User: The target is the Stage 0 sporulation protein A homolog from Oscillospiraceae.

Target sequence: MDKTLIISGSEQAATLLTNLMKSYCSSQITVASSGNEARRLINRTEFDIAIISTPLPDEFGSDLAAAISERSSTGVLLICKADIADELSEKLEVCGVCVLAKPLNKTLFYHTLKMLQATRARMMNVMKEYSKLQTKIEEARLVNRAKCILIQYLKLTEPQAHRYIEKQAMDQRLSKTEVAQNILKTYEQ

Starting minibinder: GRRRGRRGRRRARRAARRRARLFRFVSRRFTAMILNGGDRDSLARLLSLIERAQRQILAIPDFTRAHLKQLLFYRSMYDVVLAAYRASS

Modelled complex:
């Protein structure tokens, strides 16, 4: 279930955006009426999409949009008056914030949301693949450390230490990482 | 010893301004395509502009999460424009 944060000082704008989001997808919608409220919510909850209808009662909203986008994978959409939309889009580009002009065109709004969701999904996949690679690197480091111990204490060659770990993993029905951990516990304490 | 403080910052700021102007230009053309459609030649030109924008981001030396988000947003735009281009043939 997607989580959407709508940030608006106007009840009319918040209602419009809520109705558009409900028509777009099934989403858990939270409404913040100010920048300060939004900042507190972002600290407590991860949102998939944040929509800011400028201006807010306590700040314009562009700094808030940048802050949300820089700190998370949240897709951020800023809505502003048409006469400043191109300038804001240019300024906020470095932060990955999308800008749409009032009055909202439904077709453009829905396409923008689809792009933000696809971008977020791609971000999450890249982060997941990076995490998997980090795990594999750490596992390889543990296995290499265990090999060094086998070479040092059992006078094995590197290929012999490699085969020893493989055989122990097979015989004990453990992963190579688990075998390496056992060797480290035995010899390094 | 590299004395890259002031000169490096000026070059980085110029490159950032170029990227921002290109984003504005790409975004405006993308919006026009969504609202009004586009012929095959204009769609092909837009695909080329997006590819250029992506190359500029890939050239950034200290790549950040924000740069990755921008790159992937351009990828999402590209996919939409490409679908329209293929449908126009």
């Amino acid at each position: 279930m997607d989580k959407t944060l709508i940030i608006s000082g106007s009840e009319q704008a918040a209602t419009l955006l809520t109705n558009l989001m409900k028509s777009y997808c099934s989403s858990q919608i939270t409404v913040a009426s100010s920048g300060n409220e939004a900042r507190r919510l972002i600290n407590r909850t991860e949102f998939d999409i944040a929509i800011i209808s400028t201006p807010l009662p306590d700040e314009f909203g562009s700094d808030l949009a940048a802050a949300i986008s820089e700190r998370s994978s949240t897709g951020v959409l800023l809505i502003c008056k048409a006469d400043i939309a191109d300038e804001l889009s240019e300024k906020l580009e470095v932060c990955g914030v999308c800008v749409l002009a009032k009055p909202l065109n439904k077709t453009l709004f829905y396409h923008t949301l689809k792009m933000l969701q696809a971008t977020r999904a791609r971000m999450m996949n890249v982060m997941k693949e990076y995490s998997k690679l980090q795990t594999k690197i750490e596992e390889a480091r543990l296995v290499n450390r265990a090999k060094c111990i086998l070479i040092q204490y059992l006078k094995l060659t590197e290929p012999q230490a490699h085969r020893y770990i493989e055989k122990q993993a097979m015989d004990q029905r453990l992963s190579k990482t688990e075998v390496a951990q056992n060797i480290l516990k035995t010899y390094e304490q | 010893g590299r004395r890259r403080g002031r000169r490096g910052r000026r070059r980085a700021r110029r490159a950032a301004r170029r990227r921002a102007r290109l984003f504005r230009f790409v975004s405006r053309r993308f919006t026009a395509m969504i609202l009004n459609g586009g012929d095959r030649d204009s769609l092909a030109r837009l695909l080329s502009l997006i590819e250029r924008a992506q190359r500029q981001i890939l050239a950034i030396p200290d790549f950040t999460r924000a740069h990755l988000k921008q790159l992937l947003f351009y990828r999402s735009m590209y996919d939409v424009v490409l679908a329209a281009y293929r449908a126009s043939s």

Expert: All structures and binding effects here are computed by a model, not measured.

User: The first round swaps the binder's H to N at position 67, in helix 3, where it has no steady target contact. What happens?

Expert: Predicted binding is unchanged, so the starting design remains the parent. N67 finds no lasting partner either.

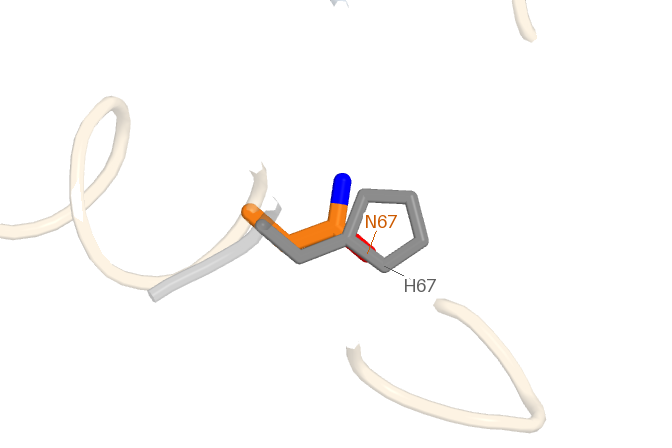
H to N at position 67, with the old side chain gray, the new one orange, and no target residue (blue in these close-ups) near enough to draw. The close-ups each come from a single predicted structure, whose polar contacts are dashed; only those that persist from model to model count as bonds in the text.

User: What about K to Q at position 69? The lysine hydrogen-bonds to target S69, S72 and T74 and rests against S73.

Expert: Predicted binding holds level, and the parent stays. Q69 loses those bonds and only grazes the target, so the network seems dispensable.

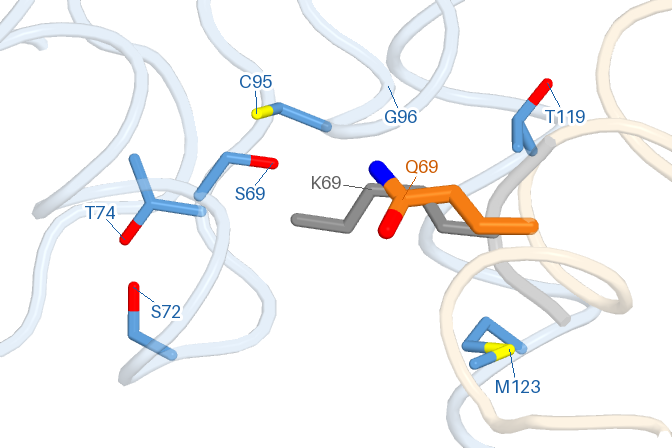
K to Q at position 69, with target S69, S72, T74 and M123.

User: Next come A to N at position 20, R to Y at 24, T to A at 31 and F to W at 73. A20 touches target E90, R24 salt-bridges to E90 and touches D86, T31 meets L108, and F73 lies against C98, M115 and L116.

Expert: The set is predicted to destabilize the complex greatly and is dropped. N20 shifts to target V94, Y24 hydrogen-bonds to D86, A31 keeps L108, and W73 adds T119. Losing the salt bridge or crowding position 73 could be responsible, but neither is isolated.

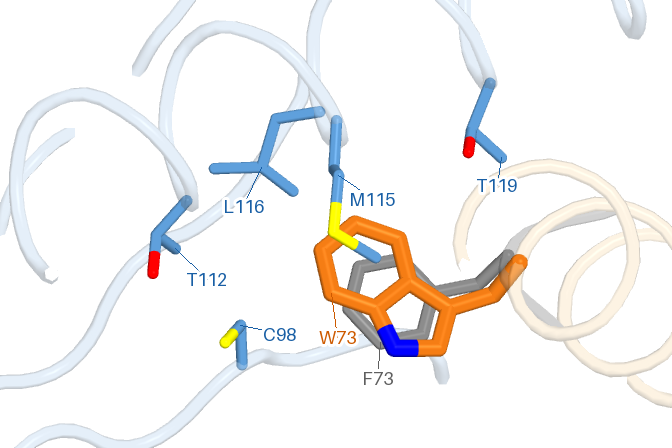
F to W at position 73, with target C98, M115, L116 and T119.

User: And L to E at position 35, where helix 1 rests on target N105?

Expert: Predicted binding is sharply reduced, so the parent keeps L35. The model cannot place this variant reliably. A charge may be poorly tolerated where a nonpolar side chain sat.

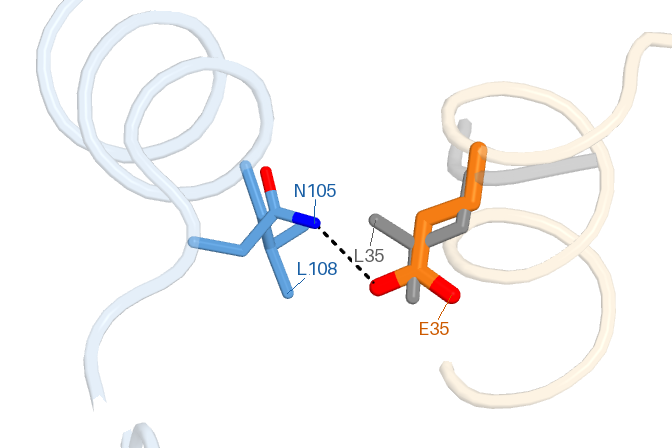
L to E at position 35, with target N105 and L108.

User: How about L to F at position 72? The leucine touches target R122 and M123.

Expert: This swap is predicted to stabilize the complex and gives a new parent. F72 keeps both partners and adds target T119 and V126. The broad ring probably covers more of this helix's nonpolar surface.

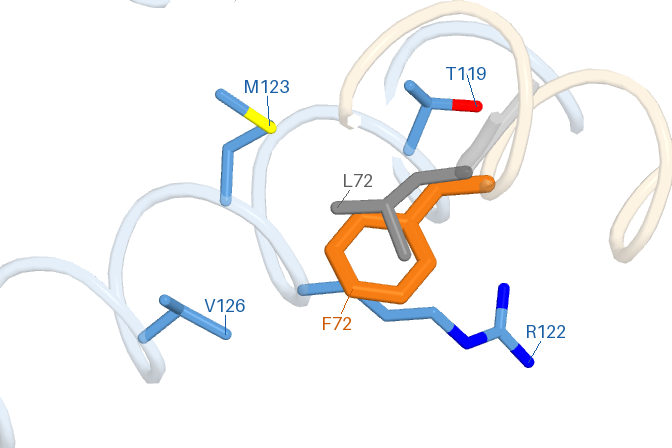
L to F at position 72, with target T119, R122, M123 and V126.

User: Now take A to P at position 20, R to E at 21, L to W at 68 and F to Q at 72. A20 touches target E90 and R21 brushes it, L68 meets M123 and V126, and F72 spans T119, R122, M123 and V126.

Expert: Predicted binding falls steeply, and the parent stands. P20 and E21 stay by target E90, but W68 loses V126, and Q72 loses both M123 and V126. Reduced nonpolar contact may contribute, as may a proline within helix 1.

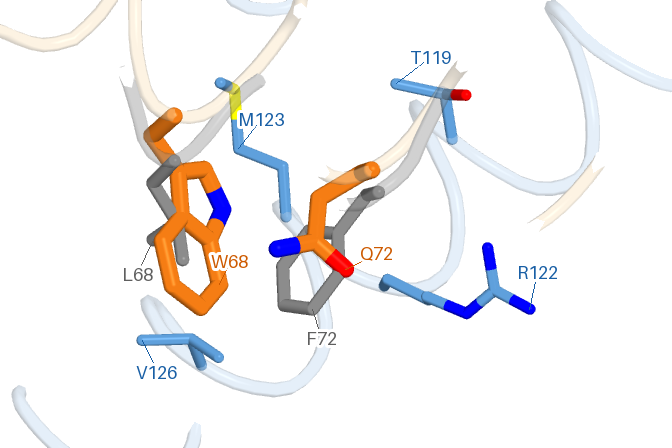
F to Q at position 72 and L to W at 68, with target T119, R122, M123 and V126.

User: What of R to Y at position 28, I to T at 34, S to N at 76 and M to D at 77? R28 salt-bridges to target D86, and I34 touches T107, L108 and H111. S76 hydrogen-bonds to M115, T119 and R122, while M77 leans on M115.

Expert: Together they are predicted to destabilize the complex severely, and none is kept. No dependable binding arrangement emerges. Putting a charge against target M115 is one plausible cause among several.

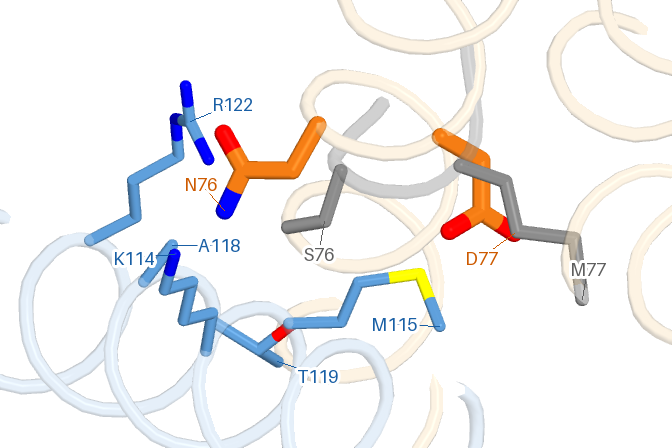
S to N at position 76 and M to D at 77, laid onto the parent's pose, with target M115, A118, T119 and R122.

User: Suppose the only swap is S to A at position 76, the serine bonded to target M115, T119 and R122.

Expert: Predicted binding is improved, and this becomes the parent. A76 gives up the hydrogen bonds but still sits against target M115, while binder F73 gains a backbone hydrogen bond to T119. A small, nonpolar, helix-favoring residue probably lets the helices fit closely.

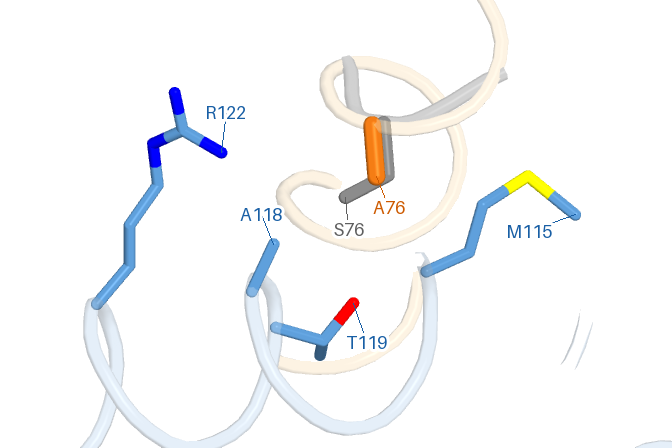
S to A at position 76, with target M115, A118, T119 and R122.

User: How does K to Q at position 69 fare on this parent? The lysine bonds to target S69, S72 and T74 and touches S73 and M123.

Expert: The prediction is neutral, so K69 stays. Q69 retains only target M123, again suggesting that the lysine's bonds add little net stability.

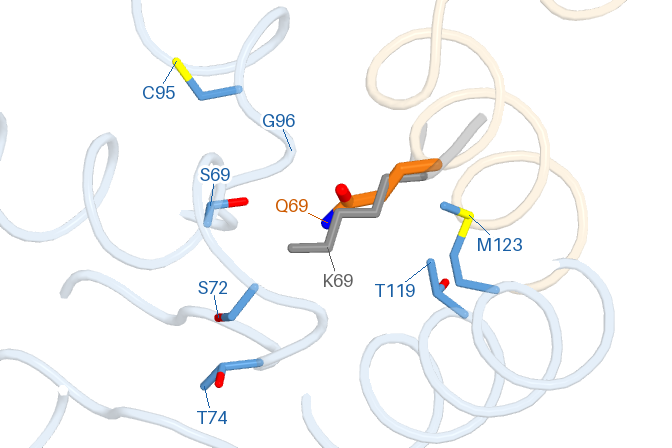
K to Q at position 69, with target S69, S72, T74 and M123.

User: And H to N at position 67, still without a steady target partner?

Expert: Predicted binding is about the same, and H67 remains. N67 also stays clear of the target, which likely explains it.

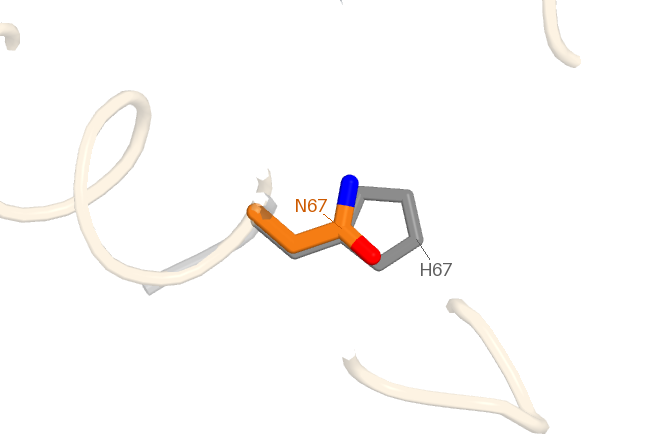
H to N at position 67, with no target residue near enough to draw.

User: What does I to V at position 34 do? The isoleucine touches target T107, L108 and H111.

Expert: It leaves predicted binding unchanged and is not adopted. V34 reaches the same residues, so the extra carbon appears unnecessary.

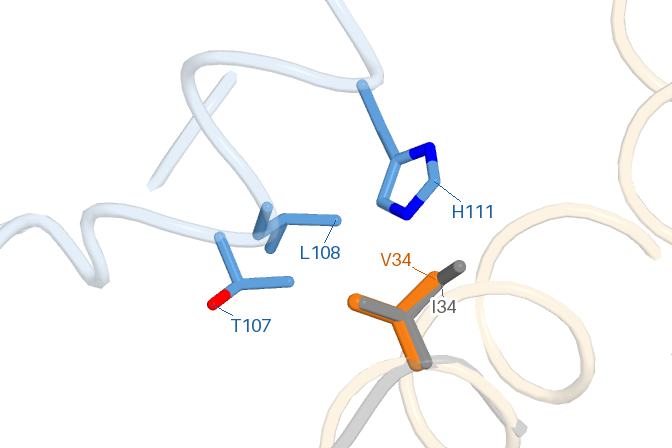
I to V at position 34, with target T107, L108 and H111.

User: Consider F to Q at position 72 alone, where the ring covers target T119, R122, M123 and V126.

Expert: The complex is predicted to be strongly destabilized, so F72 stays. Q72 keeps target T119 and R122 but loses M123 and V126. Phenylalanine outperforms both leucine and glutamine, suggesting that this patch rewards broad hydrophobic coverage.

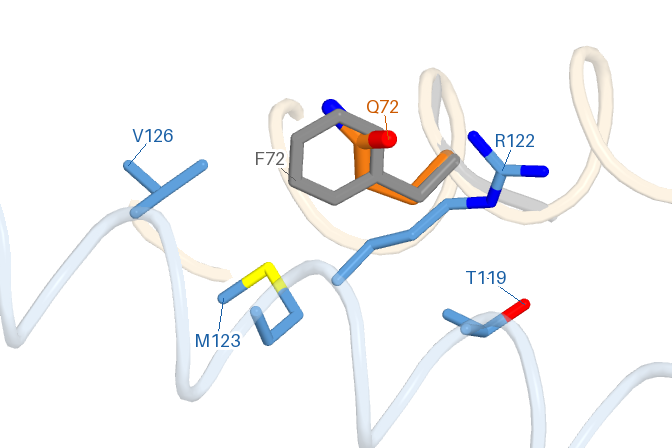
F to Q at position 72, with target T119, R122, M123 and V126.

User: What about R to K at position 75? The arginine lies against target R122, a like charge.

Expert: Predicted binding hardly moves, and the parent is retained. K75 no longer presses against R122 but keeps a positive charge nearby, so any repulsion probably persists.

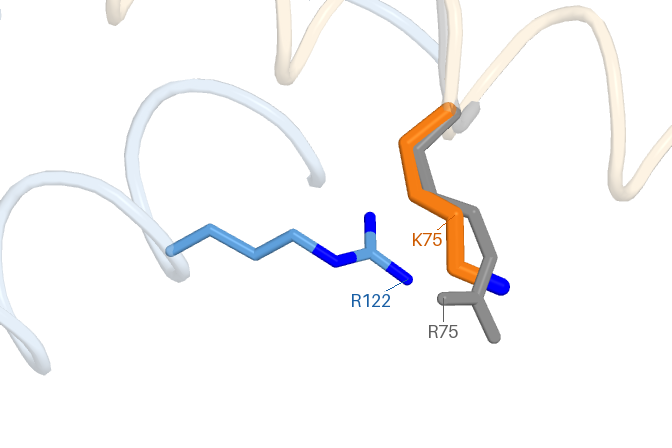
R to K at position 75, with target R122.

User: And A to S at position 66, which touches target C95?

Expert: No real change in binding is predicted, and A66 stays. S66 keeps that contact, so either small residue seems to fit.

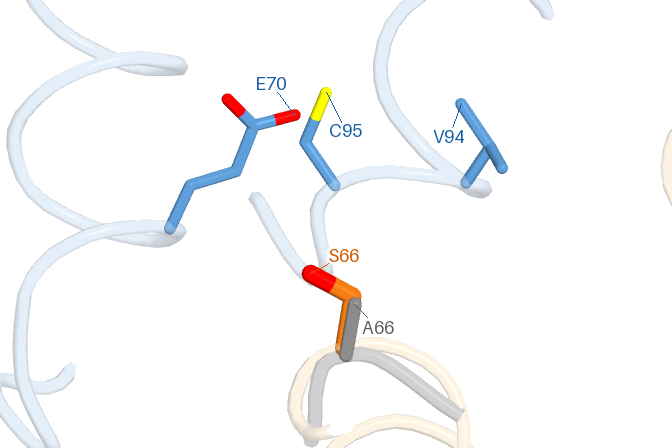
A to S at position 66, with target E70, V94 and C95.

User: How about M to Y at position 77, which rests on target M115?

Expert: Predicted binding is reduced, so the parent keeps M77. Y77 still meets M115, but binder K69 loses target S73 and T74, and binder F73 loses its hydrogen bond to T119. The rigid ring may nudge helix 3 out of place.

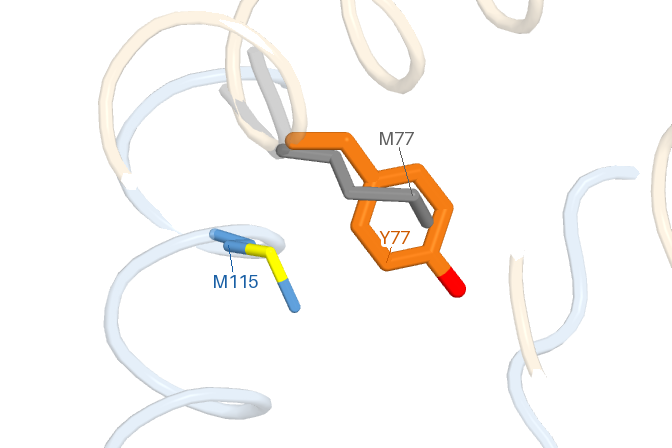
M to Y at position 77, with target M115.

User: What happens with A to I at position 76, also against target M115?

Expert: A large destabilization is predicted, and A76 is retained. The model finds no convincing placement for the variant. A branched side chain is probably too bulky for a spot where alanine beats even serine.

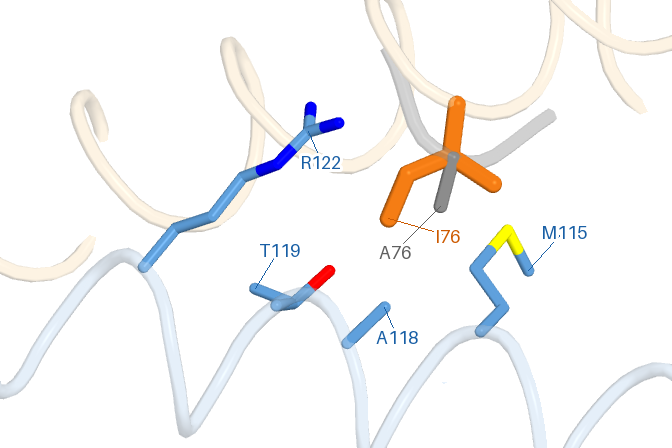
A to I at position 76, with target M115, A118, T119 and R122.

User: Now take F to I at position 23, S to N at 27, H to N at 67 and Y to F at 74. F23 touches target E93, and the others have no steady target contact.

Expert: Predicted binding is improved, and the whole set carries forward. I23 keeps target E93 and F74 joins it there, while N27 brushes S89 and E93 and N67 grazes V94. Closer packing around E93 may help, but no single swap can be credited, and N67 alone is neutral on earlier parents.

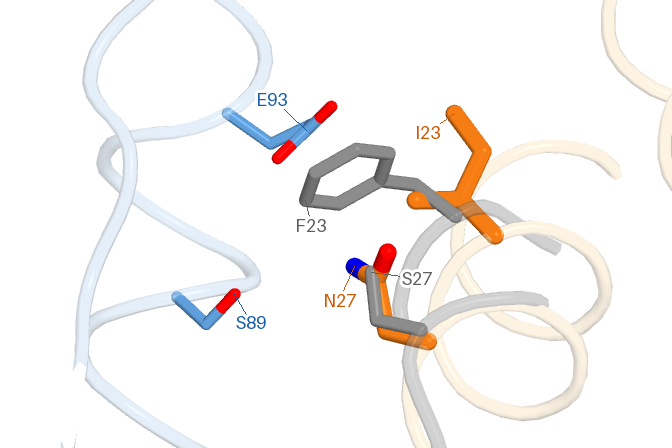
F to I at position 23 and S to N at 27, with target S89 and E93.

User: Which design is best overall?

Expert: This latest parent, carrying I23, N27, N67, F72, F74 and A76. Its interface is confidently modelled, and its predicted binding is far better than the starting design's.

Final sequence: GRRRGRRGRRRARRAARRRARLIRFVNRRFTAMILNGGDRDSLARLLSLIERAQRQILAIPDFTRANLKQLFFFRAMYDVVLAAYRASS

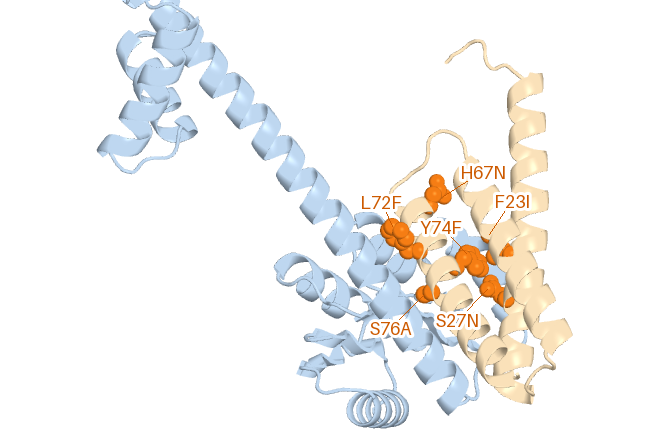
The final complex, with the target pale blue, the binder pale orange, and side chains that differ from the start as orange spheres.

User: What does this target want from a binder?

Expert: The predictions favor a close, largely nonpolar fit between binder helix 3 and the target helix bearing M115, T119, R122, M123 and V126. Position 72 does best with an aromatic ring, 76 with tiny alanine, and 77 with flexible methionine. Binder F73 and V80 also cover target M115, and binder D79 pairs with target R122, though none is tested alone.

In helix 1, the predictions favor leucine at 35 and accept isoleucine or valine at 34. Binder R24 and R28 form salt bridges to target E90 and D86, and binder I23 and F74 pack against target E93, with their individual worth unresolved. Positions 66, 67, 69 and 75 tolerate the swaps tried.

The predictions disfavor glutamine at 72, added bulk at 76, tyrosine at 77 and a negative charge at 35.